Engineer: The target is a DUF192 domain-containing protein from Ilumatobacter: MTVEITKADGTTCEVCLWLADSAEERGQGLMGVTDLGTAAGMAFVFEQPTNGSFYMFQTVTPLSIGWFAPGGALVSTADMAPCESDDSSQCEQFPAGAEFDLAIEVFRGDLAAVGIEPGVSARVIEGTEAAACPAASTL

The starting minibinder is: DRYEEFMENFPEFMKEMKKLYKKMKEEEGMSEEEIKEELQKEMIKFASEYGFGHFVPNLYEMIQQ

Structure prediction before any mutation:
């Protein structure tokens, strides 16, 4: 799927992401994943705003995340380390700090590469009109 | 399948968590913040048993609604 990132100065870029839009897909996330193929990361799409928790149980690759409020404004970001415990209830939880209906995960350190920085907004783009930014179509 | 099993067991899990909420609040005198934290740990433990180890909903909010 494609998400459009709009920076504070009005410039835009498009990001190609794996989609998690069901409870099953969101619950699995990037567990066990070490290779995103041609995607920049994973988008977690929610039908209703949520205050749910992300955690890194059996997620072996360090990640960075951006949370987006209803309407698309960036709420916060975090870097997430793999959970070191075999007991999932001991894993660190990563809160957004506010309600969100979209989250974007990338490999640790790649938020800037996909255009996620303070003051951005995100919009989900449906259909075939989309082109990935920064990697695929802008190069 | 694992998601089907998760969904089949979720109603009983929720019933048990509503009872746990009342116990923590009324019998153990826990703060709402402490209860919220303990409920999220239970949600994580339940979901991860079915292979959902990355995201869970806010159980405290689900119980309050």

Analyst: All structures and binding effects here are predicted by computation rather than measured in a laboratory.

Engineer: What does I44M/A47V/S48D/V56E do to the binder?

Analyst: In helix 2, I44 rests on target Y55, S88 and Q93, A47 grazes target Y55, and S48 meets target F57 and hydrogen-bonds to S88. Loop residue V56 touches target Y55 and pairs backbones with S53. The mutant is predicted to bind far worse, with no reliable pose. New charges beside aromatic rings may contribute.

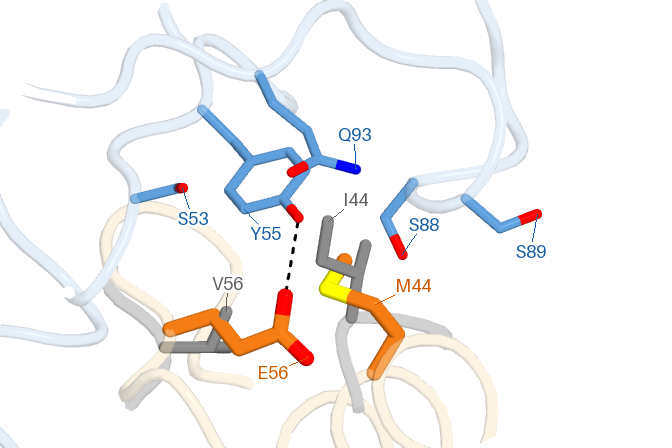
I44M and V56E near target S53, Y55 and S88, with old side chains gray, new ones orange and target residues blue. Dashes in these pictures mark polar contacts in a single prediction; a bond that most other predictions lack is treated as absent in the text.

Engineer: And F55M, in the binder's loop?

Analyst: F55 sits among target R26, F46, G52, S53, F54 and F100. Predicted binding is greatly reduced. Methionine keeps only target F46, G52 and F54, suggesting that a flexible chain fills this pocket less well than a ring.

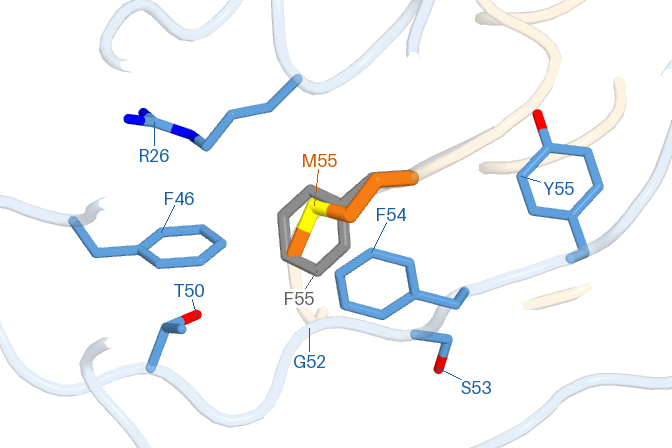
F55M among target R26, F46, G52 and F54.

Engineer: How about K45H/N58Y?

Analyst: K45, in helix 2, brushes target S88, while loop residue N58 lies against target N51. The pair is predicted to be harmful. Histidine still brushes S88, and tyrosine adds contact with target G52 and a hydrogen bond to S53. However, binder E61 loses its hydrogen bond to target N51, which may outweigh those gains.

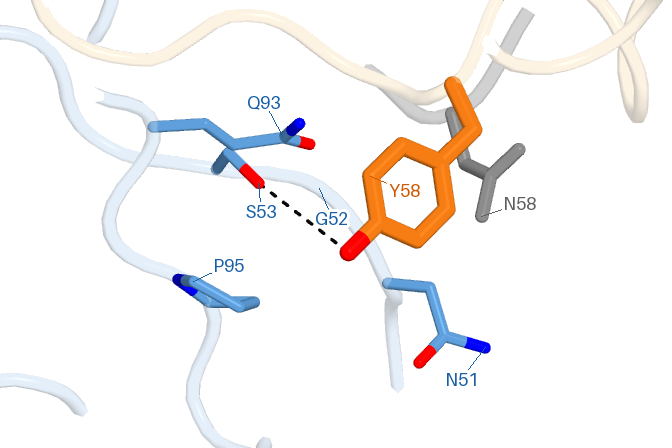
N58Y beside target N51, G52 and S53.

Engineer: What happens with Y3Q/K41R/F55Y/E61L?

Analyst: Y3 in helix 1 touches target E24, K41 in helix 2 grazes target S89 and Q93, F55 fills the pocket, and E61 in helix 3 bonds to target N51. Predicted binding is essentially unchanged, so the start remains the incumbent. The new tyrosine keeps the pocket contacts and hydrogen-bonds to target T50 and the G52 backbone, while leucine loses the N51 bond. The pocket seems to accept either ring, though gains and losses could be cancelling.

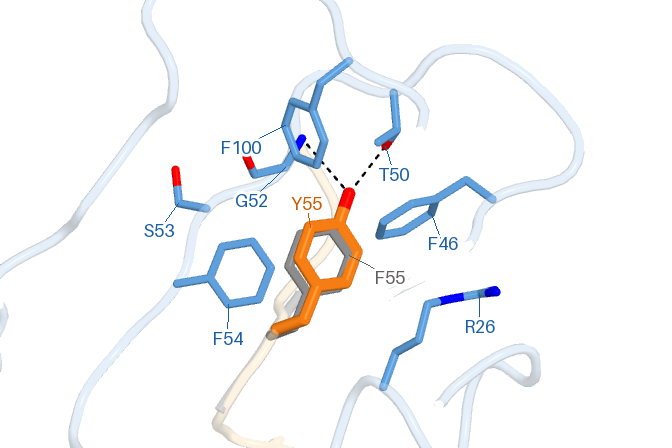
F55Y among target F46, T50, G52 and F100.

Engineer: And Q40H/K41H/H54Y/N58Y?

Analyst: Q40 in helix 2 hydrogen-bonds to target S53, K41 skims target S89, and N58 meets target N51. Loop residue H54 nestles against target G29, F44 and F54, hydrogen-bonding to T59, E105 and the Y55 backbone. This set is predicted to be very harmful, and no dependable complex emerges. Tyrosine probably cannot reproduce histidine's bonding geometry, although its effect isn't isolated.

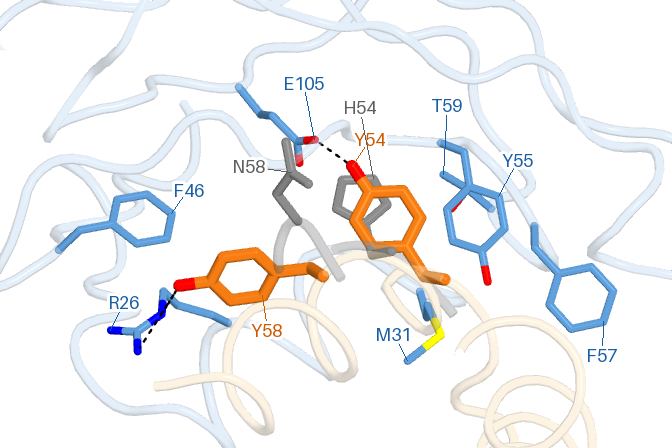
H54Y and N58Y with target Y55, T59 and E105.

Engineer: What about A47R alone?

Analyst: A47 only grazes target Y55. The mutant is predicted to bind better and becomes the incumbent. Arginine reaches toward target A23 and G27, but these contacts are too light to explain the gain clearly.

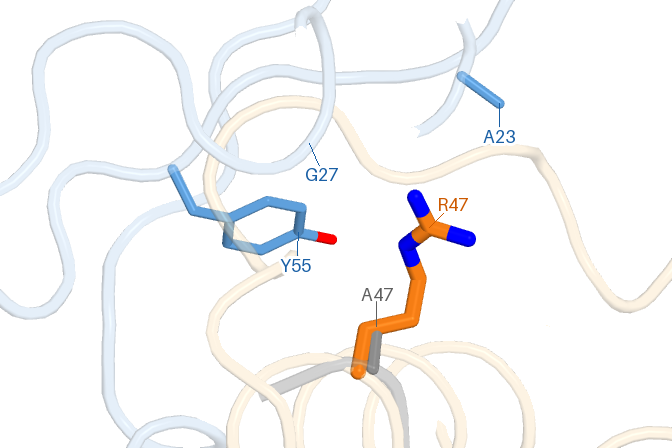
A47R near target A23, G27 and Y55.

Engineer: With R47 in place, what does N58R do?

Analyst: N58 now lightly touches target N51 and G52. Predicted binding is reduced, even though arginine leans on target N51 and hydrogen-bonds to Q93. The contacts don't explain the loss, but they show that an added bond need not help.

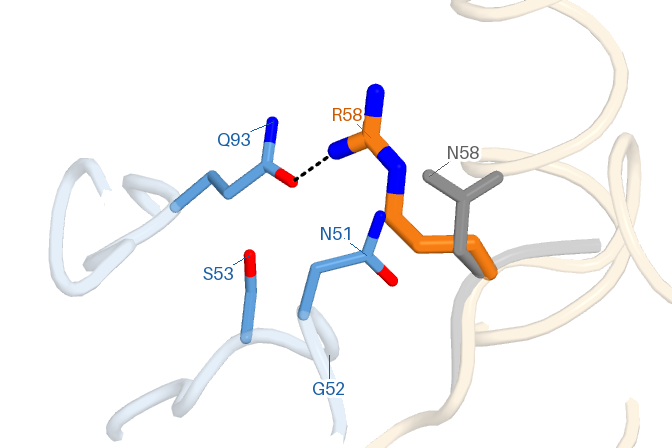
N58R near target N51, G52 and Q93.

Engineer: And F55K/V56A?

Analyst: F55 occupies the aromatic pocket, and V56 lies against target Y55. The mutant is predicted to bind much worse and cannot be placed reliably. Burying lysine's charge among phenylalanines is probably costly, and alanine offers less surface than valine.

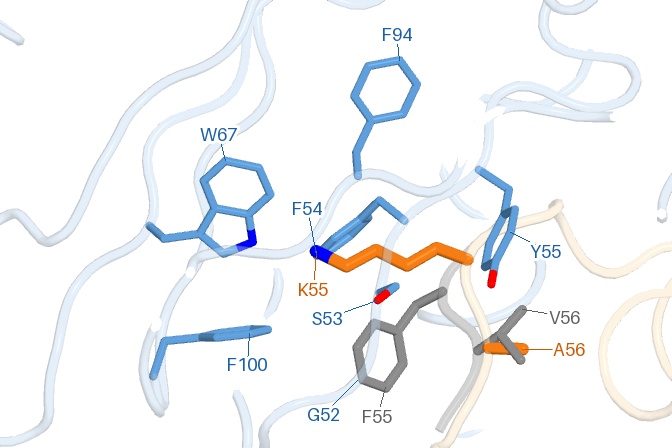
F55K and V56A laid onto the earlier pose, near target S53, F54, Y55 and F100.

Engineer: How does Q40K/K45E/G51A/F55M fare?

Analyst: Here Q40 skims target Y55 and Q93, K45 rests on target S89, loop residue G51 brushes target G27, Q28 and M31, and F55 holds the pocket. Predicted binding is sharply reduced, leaving the pose uncertain. F55M was very harmful alone in the predictions and may be enough to account for this.

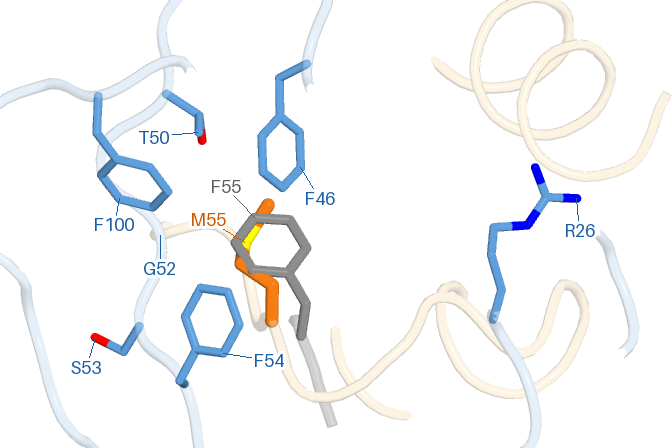
F55M with target R26, F46, F54 and F100.

Engineer: What about Q40M/I44Y/G53N/H54F?

Analyst: Q40 and I44 lie by target Y55, loop residue G53 pairs backbones with target G27, and H54 bonds to target T59 and E105. Together the mutations are predicted to be very harmful, with no convincing bound arrangement. Phenylalanine cannot make histidine's side-chain hydrogen bonds, which is one plausible cause.

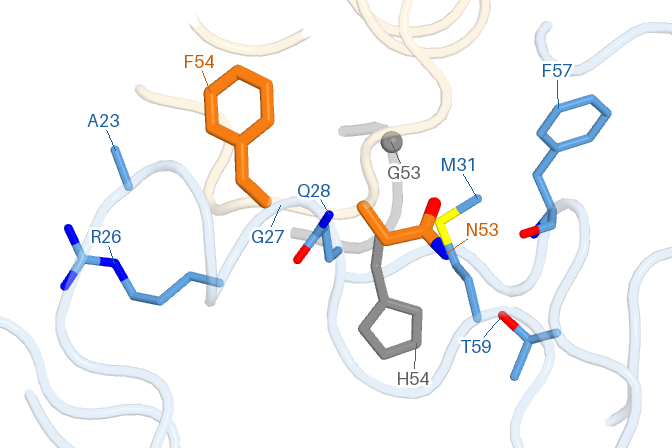
H54F and G53N laid onto the earlier pose, near target G27, M31, F57 and T59.

Engineer: And Q40R/K41M/K45I/F55I?

Analyst: Q40 grazes target Y55 and Q93, both lysines lean on target S89, and F55 sits in its pocket. This mutant is predicted to bind far worse, and its placement is unresolved. Losing the aromatic ring is again a likely cause, though the helix changes may contribute.

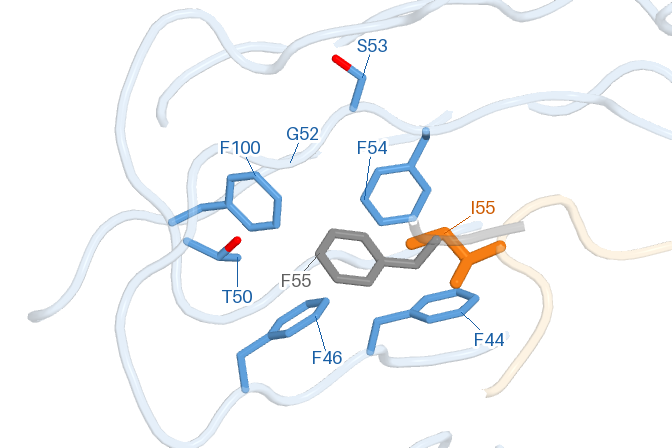
F55I among target F44, F46, F54 and F100.

Engineer: What does G53N do by itself?

Analyst: G53 makes a backbone hydrogen bond with target G27. Predicted binding is greatly reduced. Asparagine keeps that bond and touches target F57, while binder F52 loses contact with target Q28. A side chain here may disturb the loop in this sequence context, but the contact changes look small for such a loss.

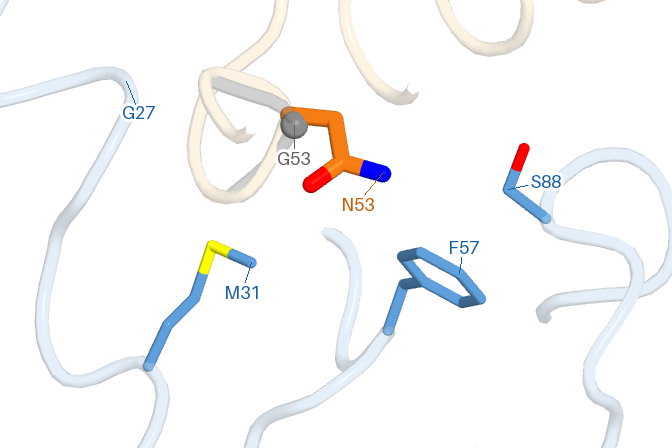
G53N near target G27, M31 and F57.

Engineer: How about P57G/N58I?

Analyst: Both loop residues brush target G52, and N58 also skims target N51. The pair is predicted to be very harmful, yielding no trustworthy pose. Swapping rigid proline for glycine may loosen the loop that presents H54 and F55, though isoleucine could also be responsible.

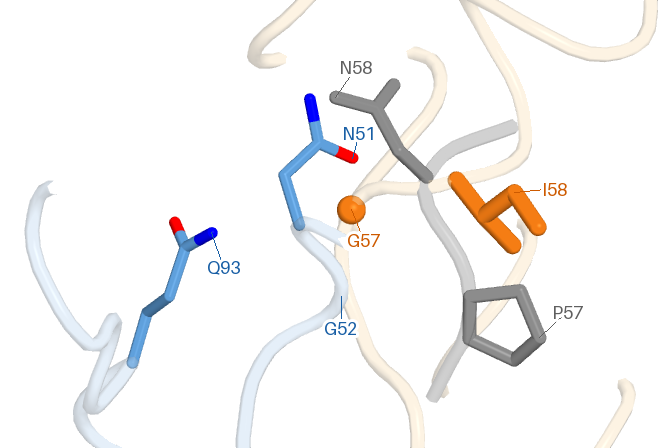
N58I and P57G laid onto the earlier pose, near target N51, G52 and Q93.

Engineer: And M7E/G53N/N58D/M62E?

Analyst: M7 in helix 1 and M62 in helix 3 have no lasting target contact. G53 bonds to target G27, and N58 grazes target N51 and G52. Predicted binding is improved, and all four mutations join A47R in the incumbent. N53 keeps the G27 bond, touches target M31 and hydrogen-bonds to the target F57 backbone. D58 stays in light contact, and binder E61 settles against target N51. Since G53N alone was predicted to be very harmful, its effect may depend on its acidic companions, but none can be singled out.

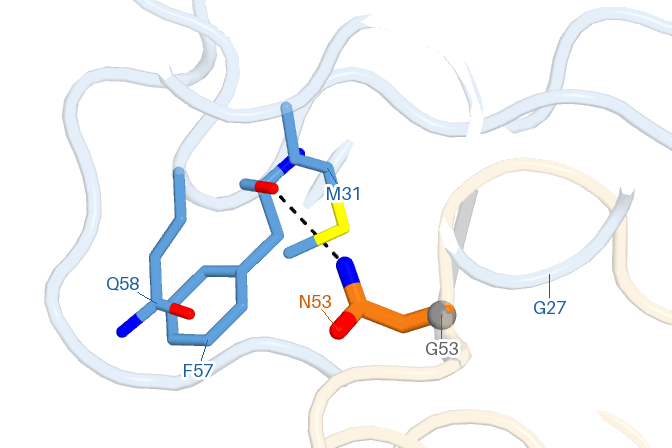
G53N beside target G27, M31, F57 and Q58.

Engineer: From that design, what does G51L/D58R do?

Analyst: G51 skims target G27, Q28 and M31, and D58 skims target N51 and G52. The mutant is predicted to bind much worse, without a reliable pose. Leucine may crowd the loop, and arginine at 58 has already reduced predicted binding on its own.

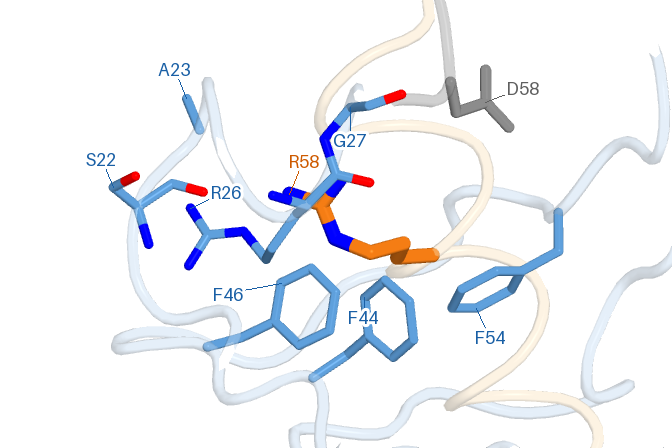
D58R laid onto the earlier pose, with target R26, G27, F46 and F54.

Engineer: What about Q64K?

Analyst: Q64, near the end of helix 3, makes no consistent target contact. The mutation is predicted to be harmless but brings no gain, so the incumbent stays. Lysine also stays clear of the target. Binder D58 gains contact with target N51 as E61 loses its hold there, perhaps an even trade.

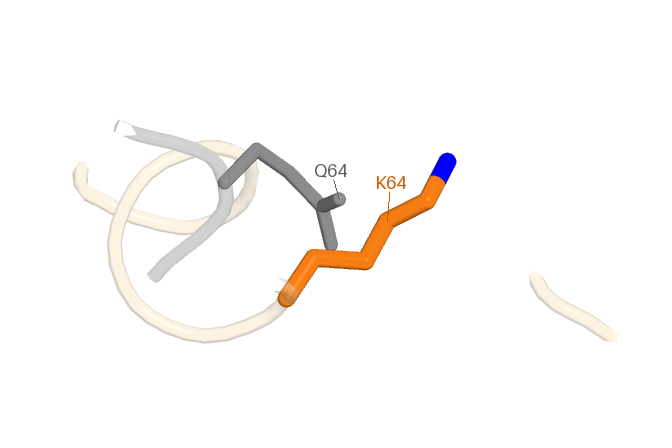
Q64K with the old binder laid onto the new pose and no target residue close enough to draw.

Engineer: And H54F/V56S?

Analyst: H54 bonds to target T59 and E105, while V56 rests on target Y55. Predicted binding is severely reduced, and no dependable complex forms in the model. Phenylalanine lacks the polar ring atoms and serine gives up nonpolar surface, so either or both could matter.

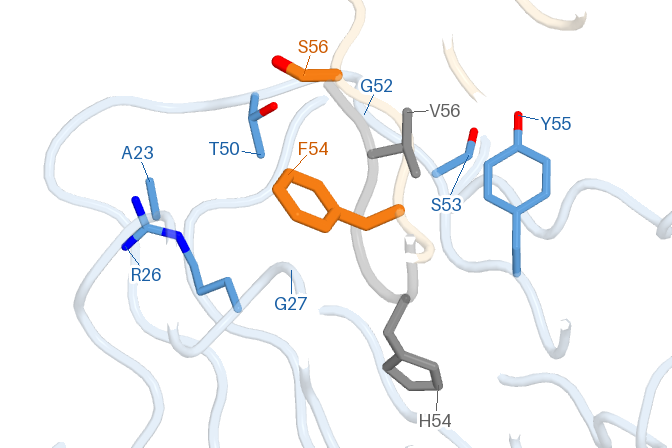
H54F and V56S laid onto the earlier pose, near target G27, S53 and Y55.

Engineer: How does D1S/F52I fare?

Analyst: D1, at the binder's tip, has no stable target contact, and loop residue F52 lies against target E24 and G27. The pair is predicted to be helpful and is carried into the incumbent. Serine stays off the target, and isoleucine keeps only the G27 contact. An aromatic ring seems unnecessary at 52, but the contacts don't reveal why the pair helps.

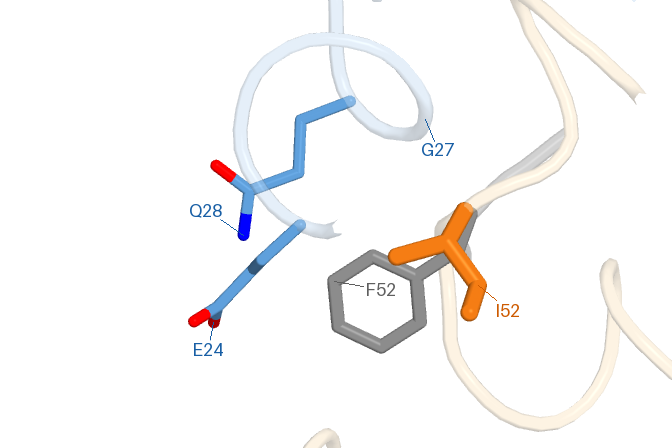
F52I near target E24, G27 and Q28.

Engineer: What happens with R47K/H54R?

Analyst: R47 brushes target A23 and G27. H54 fits against target G29, M31, F44 and F54 while bonding to T59 and E105. The mutant is predicted to bind far worse. Lysine loses touch with the target. Arginine at 54 keeps the T59 bond and forms a salt bridge with target E105, yet gives up target G29, F44 and F54 and the backbone bond to G27. Charge pairing apparently cannot replace a close fit, though R47K may share the blame.

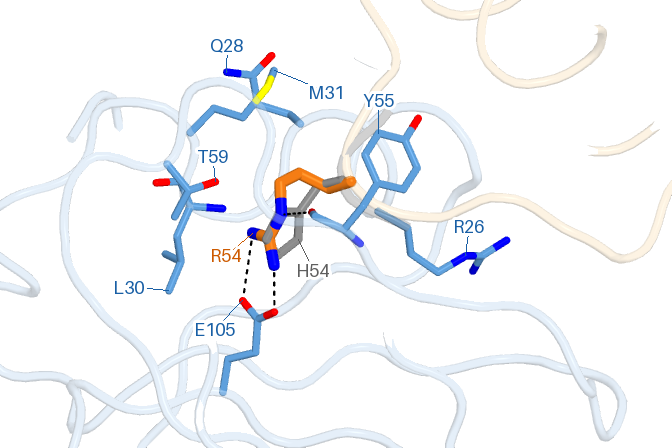
H54R among target M31, Y55, T59 and E105.

Engineer: Which design is best overall?

Analyst: The one carrying D1S/M7E/A47R/F52I/G53N/N58D/M62E. It is predicted to bind far better than the start, with a confidently modelled interface.

Its sequence is: SRYEEFEENFPEFMKEMKKLYKKMKEEEGMSEEEIKEELQKEMIKFRSEYGINHFVPDLYEEIQQ

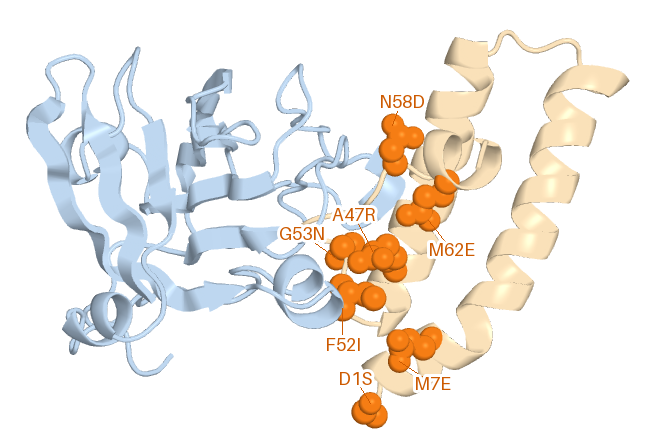
The whole final complex, with the target pale blue, the binder pale orange and side chains that differ from the start as orange spheres.

Engineer: So what does this target want from a binder?

Analyst: The predictions favor a loop anchored by binder H54 and F55. Histidine at 54 combines a snug fit with hydrogen bonds to target T59 and E105. Every mutant replacing it is predicted to bind far worse, although each carried other changes. Position 55 favors an aromatic ring against target F46, F54 and F100, either phenylalanine or apparently tyrosine. Backbone hydrogen bonds from binder residues 53 to 56 fasten the loop to target R26, G27, S53 and Y55.

Around that core, the best design keeps nonpolar I44 and V56 against target Y55, with polar Q40, S48 and E61 bonding to target Y55, S88 and N51 respectively. Arginine at 47 is the only mutation predicted to help on its own. I52, N53 and D58 are supported only in combination.

The predictions argue against nonaromatic residues at 55, bulky or positive ones at 58, and G53N without its companions. They also suggest caution with binder G51 and P57, which touch little but may shape the loop. Above all, they favor preserving the anchors' fit over adding a hydrogen bond or salt bridge.